Designing a nanobody against a Paenibacillus PARP catalytic domain

The target was a PARP catalytic domain-containing protein from Paenibacillus, and the sequence used may be just one domain of it. The binding site spanned helices, strands and loops, and mixed acidic side chains with aromatic and aliphatic ones.

Target sequence: MNWYHGTSKTNKEMILKTRFHTSLGIWGDGVYFSSSRDGASLFGGSIIQAHIPAAEMKHIDFKCWEVEHPNEETWPEMVKEFNCKAIAIHYPSGEIELCVFDPDVIRQINLSVTEGG

Starting nanobody (VHH): QVQLQESGGGSVQAGGSLKLSCAASGRTLSNLSMGWFRQAPGQDREFVATILTDGITNYADSVKGRFTISRDNAKNTGYLQMNSLKPEDTAVYYCAASYFRGALREADFLYWGQGTQVTVSS

All structures and binding changes here were computed from predicted interfaces, and none was measured. Numbering is sequential along each chain and follows no antibody scheme. Every change was made in the binder, starting from the best design so far.

1. N58I, Y99I and D108R came together. In CDR2, N58 had touched target L42. In CDR3, Y99 had rested against target F62, E72 and W75, while D108 had hydrogen-bonded to target S93 near the like charge of E95. Grafting these changes onto the starting design greatly loosened its predicted grip. No reliable binding position emerged, so the cause could not be traced.

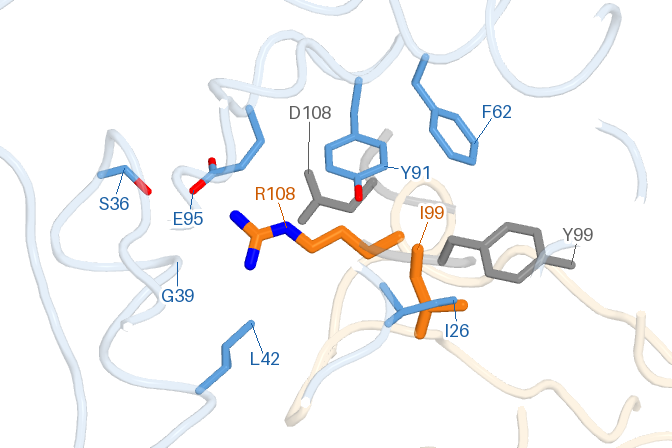
Y99I and D108R near target F62, Y91 and E95, with old side chains gray, new ones orange and target residues blue. Each close-up shows one of several predicted models, with close polar atoms joined by dashes; the text goes by what most predictions agree on, which may be fewer bonds.

2. Y99F and D108A were combined with F100W, where the CDR3 phenylalanine had lain against target Y91, E95 and E97. The variant was predicted to lose affinity. F99 kept the tyrosine's contacts, W100 added target S34 and a hydrogen bond to E95, and A108 gave up the bond to S93. That lost bond may have mattered, but no change was isolated.

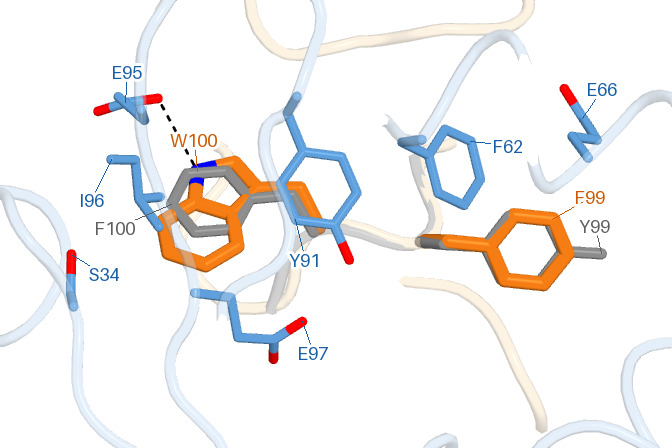
Y99F and F100W beside target F62, Y91, E95 and E97.

3. L52P replaced a CDR2 leucine that touched target L42 and F43, and D108L replaced the hydrogen-bond partner of target S93. Judged against the starting design, the modelled hold was far looser. The binder could not be placed with confidence, leaving no contacts to interpret.

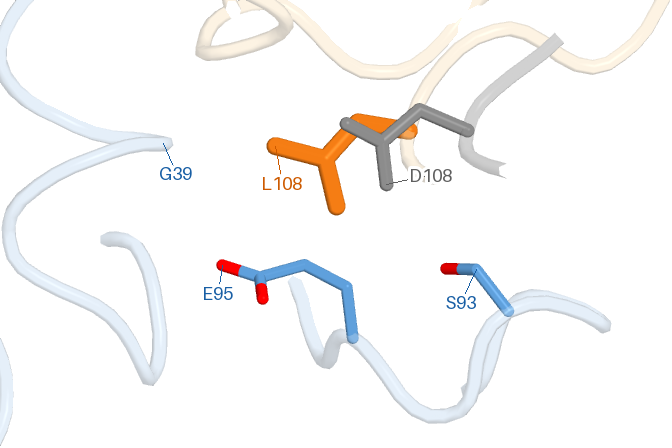
D108L near target S93 and E95.

4. L110G removed a CDR3 side chain that sat against target F62, Y91 and P92. Predicted affinity stayed about at baseline, and the change was not kept. Glycine made no lasting contact, while binder N31 gained packing against target E72. The leucine's contacts apparently contributed little.

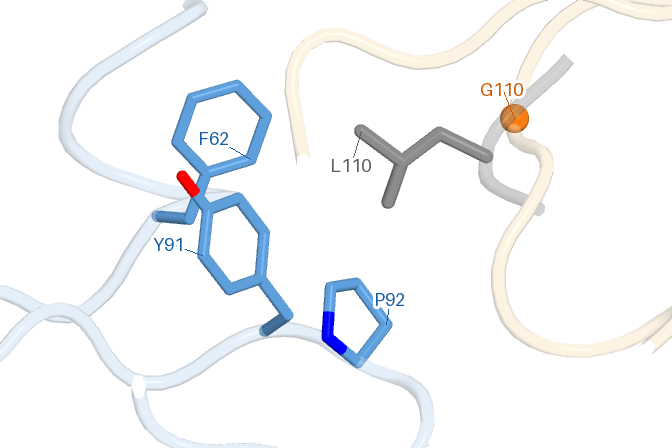
L110G beside target F62, Y91 and P92.

5. F100W was tried alone, enlarging the ring that met target Y91, E95 and E97. The binder bearing it was predicted to engage less tightly than the starting design. Tryptophan kept those neighbors and reached target S34, but binder R101 lost its backbone hydrogen bond to target E97. The larger ring may have crowded the loop.

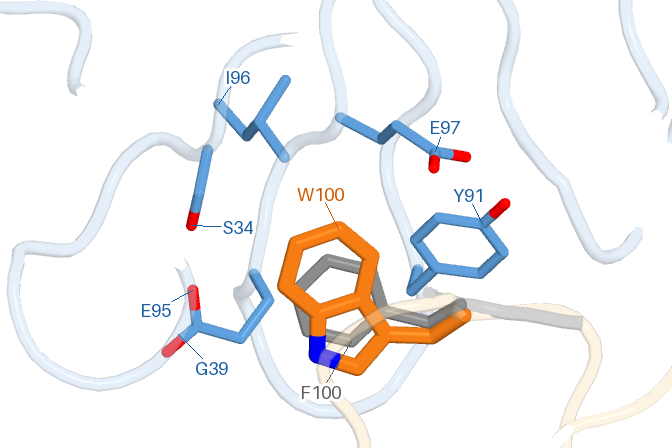
F100W among target S34, Y91, E95 and E97.

6. L52P, at the contact with target L42 and F43, was paired with L104R in CDR3, where leucine had touched only target L42. The predicted outcome was a gain, and both changes were carried forward. P52 made no consistent contact, whereas R104 lay against target D38 and L42 and formed a salt bridge with E95. A positive charge among these acids was the likelier benefit, although the two changes were not separated.

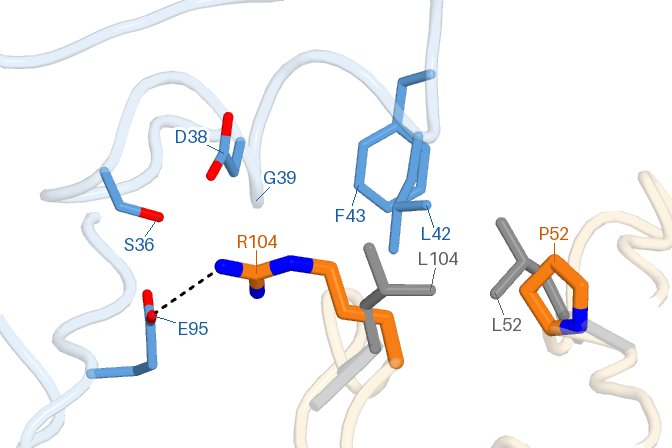
L104R and L52P near target D38, L42, F43 and E95.

7. D54F, Y99F and R101M were combined. D54 in CDR2 had grazed target F43, Y99 now also touched target I26 and hydrogen-bonded to E72, and R101 in CDR3 had lain along target Y32, F43 and E97. Adding these to the best design so far loosened its predicted grip. F54 made only glancing contact, F99 lost the hydrogen bond, and M101 packed only against F43, though its backbone bonded to E97. Removing polar groups beside the target's acids may have been costly.

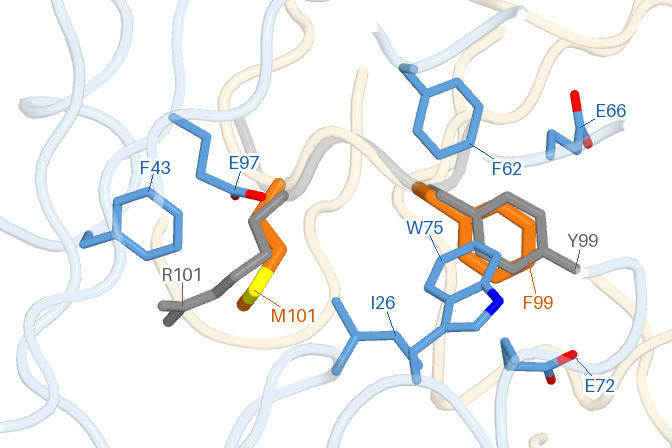
Y99F and R101M near target F43, F62, E72 and E97.

8. F100L and R101I replaced the neighbors that together covered target Y32, F43, Y91, E95 and E97. This variant was expected to lose affinity. L100 no longer reached E97, while I101 kept the arginine's partners and added a backbone bond to E97. The missing ring, the missing charge or both could have been responsible.

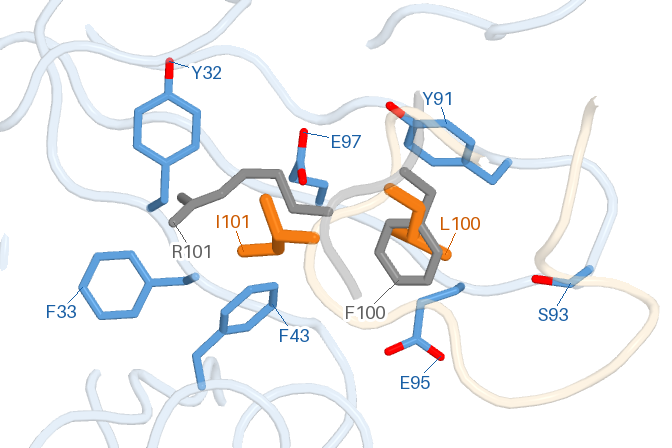
R101I and F100L near target Y32, F43, Y91 and E97.

9. N31D altered a CDR1 residue that touched target I26 and hydrogen-bonded to E72, and Y111K altered a CDR3 residue that packed against and hydrogen-bonded to target E66. Judged against the best design so far, the computed hold was looser. K111 formed a salt bridge with E66, but D31 lost E72 and only brushed I26. Repulsion between the two acids was a plausible cause, as was loss of the tyrosine's packing.

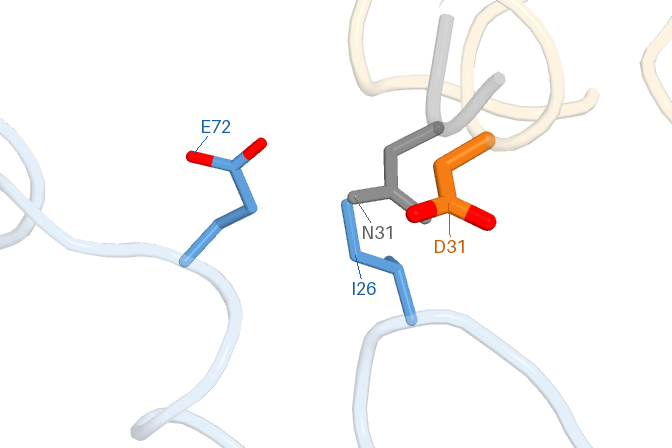
N31D beside target I26 and E72.

10. Y99W enlarged the ring lying among target I26, F62, E72 and W75. Predicted affinity remained near baseline, so tyrosine stayed. Tryptophan kept all four neighbors, although the hydrogen bonds to E72 from binder positions 99 and 31 disappeared. This largely hydrophobic patch seemed to accept either large ring.

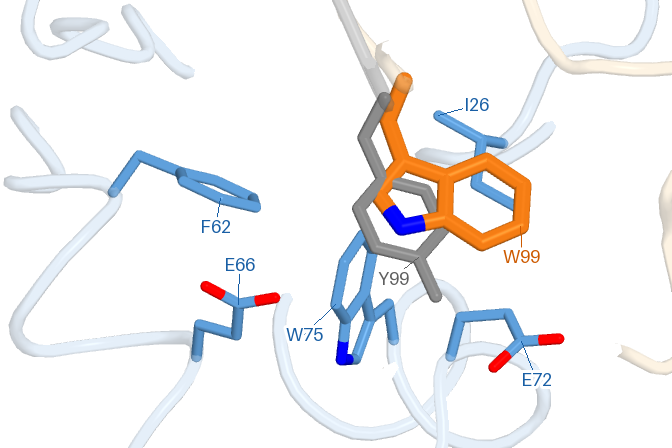
Y99W among target I26, F62, E72 and W75.

11. F100Y, A103V and R104L were made together in CDR3. F100 had touched target Y91, E95 and E97, A103 had skimmed target L42, and R104 had held the salt bridge to target E95. The resulting binder was modelled to engage less tightly than the best design so far. Y100 added hydrogen bonds to target S34 and E95, V103 added little, and L104 kept its packing without the salt bridge. Losing that charge pair probably outweighed the new bonds.

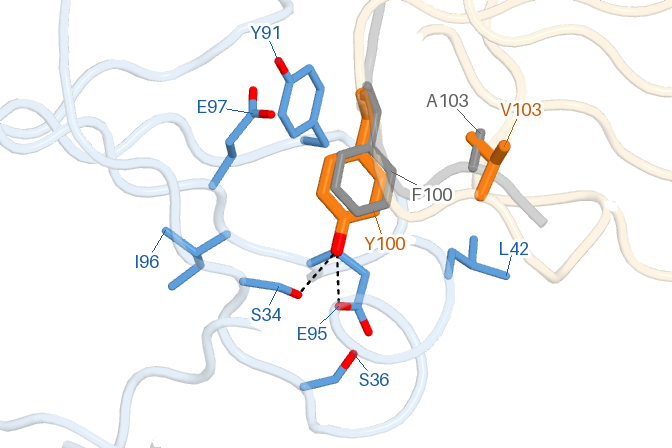
F100Y and A103V near target S34, L42, Y91 and E95.

12. F100Y alone added a hydroxyl to the ring against target Y91, E95 and E97. The computed outcome was a gain, and the change was kept. Tyrosine preserved the packing and hydrogen-bonded to target S34 and E95, apparently supplying a polar tip without tryptophan's bulk. This pointed to A103V or R104L as the source of the previous variant's loss.

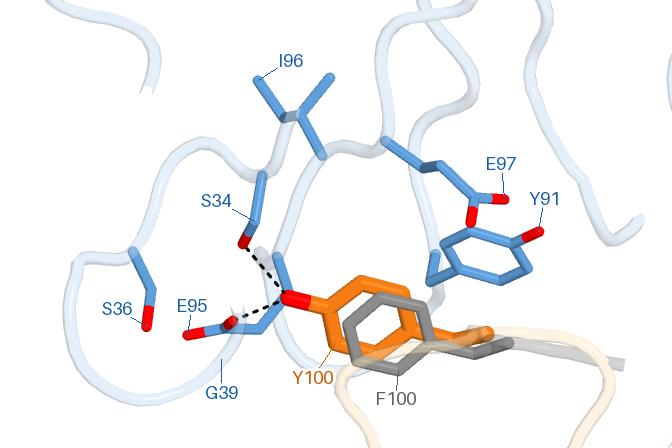
F100Y among target S34, Y91, E95 and E97.

13. Y100N put a small amide in place of that ring and its bonds to target S34 and E95. Introducing it loosened the predicted grip. Asparagine touched only target Y91 and made neither bond. It was probably too short, so polarity alone did not suffice.

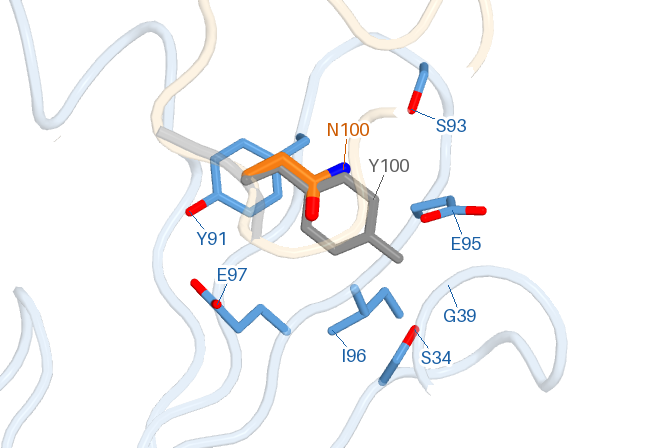
Y100N near target S34, Y91 and E95.

14. Y99F and Y100R replaced the tyrosines that hydrogen-bonded to target E72 and to target S34 and E95, respectively. The variant was predicted to lose a great deal of affinity. F99 kept its packing without the bond. R100 formed a salt bridge with E95 but lost S34 and E97, and binder R104 lost its contacts with target S36, D38 and G39. The two arginines may have competed for the same acid.

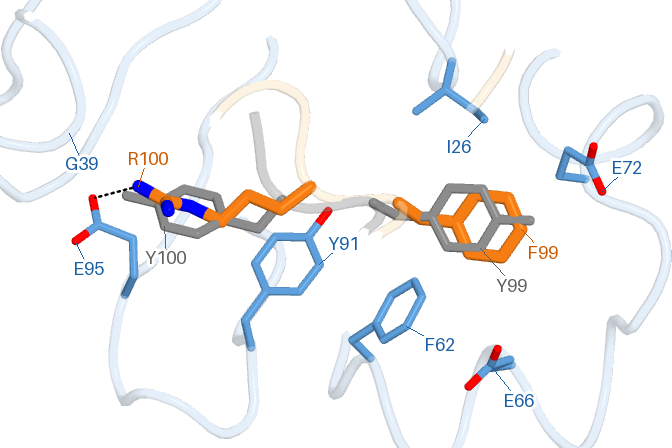
Y100R and Y99F near target F62, E72, Y91 and E95.

15. R27K was combined with Y99N. R27 in CDR1 had hydrogen-bonded to the backbone of target P70 and formed a salt bridge with E72, which Y99 also bonded. Compared with the best design so far, the predicted hold was looser. K27 left P70 and paired with target E66 and E72, while N99 retained only target F62 and W75. Losing the ring was a likely cause, though it was not isolated.

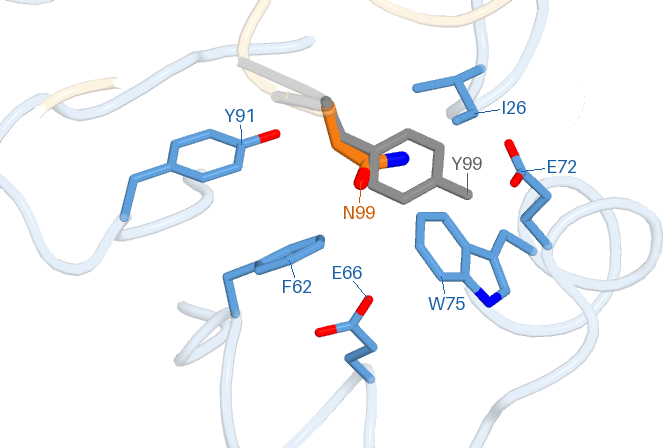
Y99N near target F62, E72 and W75.

16. P52Y replaced the proline, which by now rested against target L42 and F43. The change lowered predicted affinity. Tyrosine touched only L42, and binder R101 lost its backbone bond to target E97. A bulky ring may have fitted poorly here.

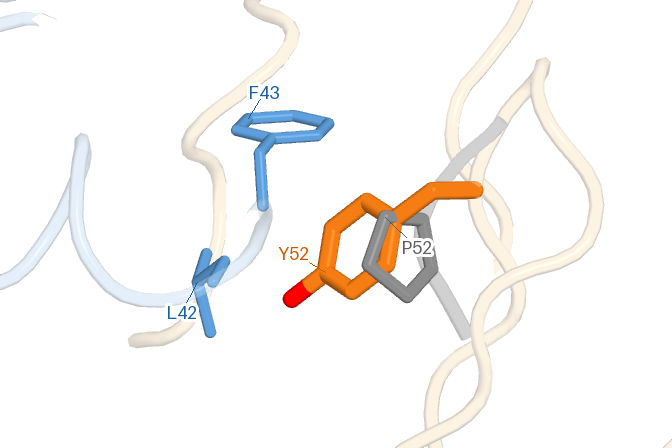
P52Y beside target L42 and F43.

17. R104E reversed the charge of a residue that hydrogen-bonded to target S36, touched D38 and G39, and paired with E95. This binder was expected to engage less tightly than the best design so far. Glutamate lost all those contacts and met only target L42. Repulsion from the target's acids was the likely reason, supporting the case for arginine.

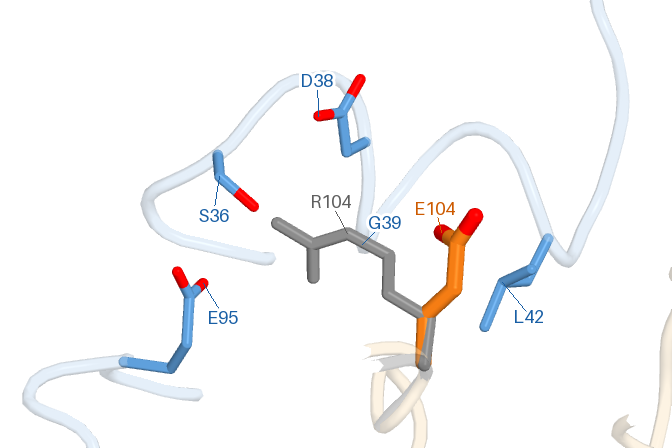
R104E near target S36, D38, L42 and E95.

18. G55E and I56H in CDR2 came with G102L in CDR3. G55 and G102 had brushed target L42 and F43, with G102 also near G39, while I56 had packed against L42 and shared a backbone hydrogen bond with it. The predicted outcome was a large loss. E55 found no stable partner, H56 lost the bond and most of the packing, and L102 pressed against all three of its neighbors. Disruption of CDR2 or crowding by leucine could have explained it.

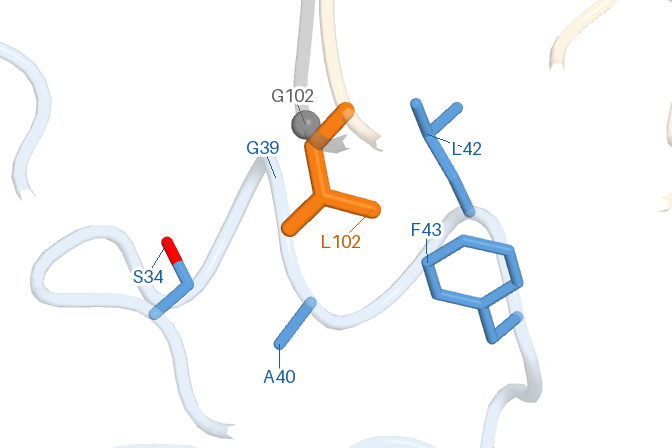
G102L beside target G39, L42 and F43.

19. R27S, D54S and G102N were combined. R27 had engaged target P70 and E72, D54 had rested on target F43, and G102 had skimmed target G39, L42 and F43. Grafting them onto the best design so far improved its predicted grip, and all three were kept. S27 hydrogen-bonded to E72 and S54 to the backbone of L42, while N102 packed against target S34 and G39 and bonded to the G39 backbone. Small polar side chains plausibly suited these exposed backbone groups, but no single change could be credited.

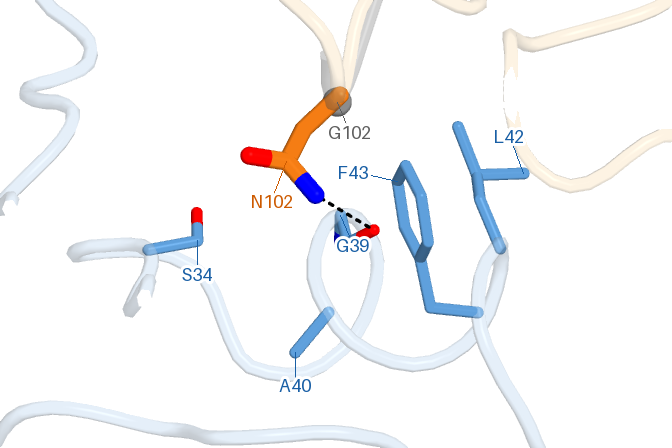
G102N near target S34, G39, L42 and F43.

The best design overall was variant 19, carrying R27S, L52P, D54S, F100Y, G102N and L104R. Its interface was modelled with confidence, and it was predicted to bind far better than the starting design.

Final sequence: QVQLQESGGGSVQAGGSLKLSCAASGSTLSNLSMGWFRQAPGQDREFVATIPTSGITNYADSVKGRFTISRDNAKNTGYLQMNSLKPEDTAVYYCAASYYRNARREADFLYWGQGTQVTVSS

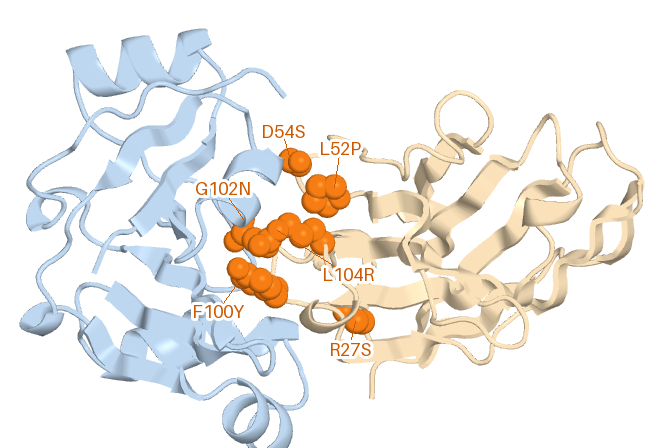
The whole final complex, with the target pale blue, the binder pale orange and side chains that differ from the start as orange spheres.

The predictions favored an interface carried mainly by CDR3. Binder position 100 did best with tyrosine, packing against target Y91 and hydrogen-bonding to S34 and E95. Position 104 favored arginine beside target D38 and E95, and position 99 accepted tyrosine or tryptophan against target F62 and W75. As a group, small polar residues at binder positions 27, 54 and 102 suited target E72 and the backbones of L42 and G39. Binder L110 appeared dispensable.

The predictions argued against glutamate at binder position 104, tyrosine at 52, and tryptophan or asparagine at 100. Evidence from combined changes also cautioned against an acid at 31, leucine or arginine at 100, and replacing I56, R101 or D108. Across this acidic site, a new salt bridge was favored only when the surrounding packing and hydrogen bonds largely survived.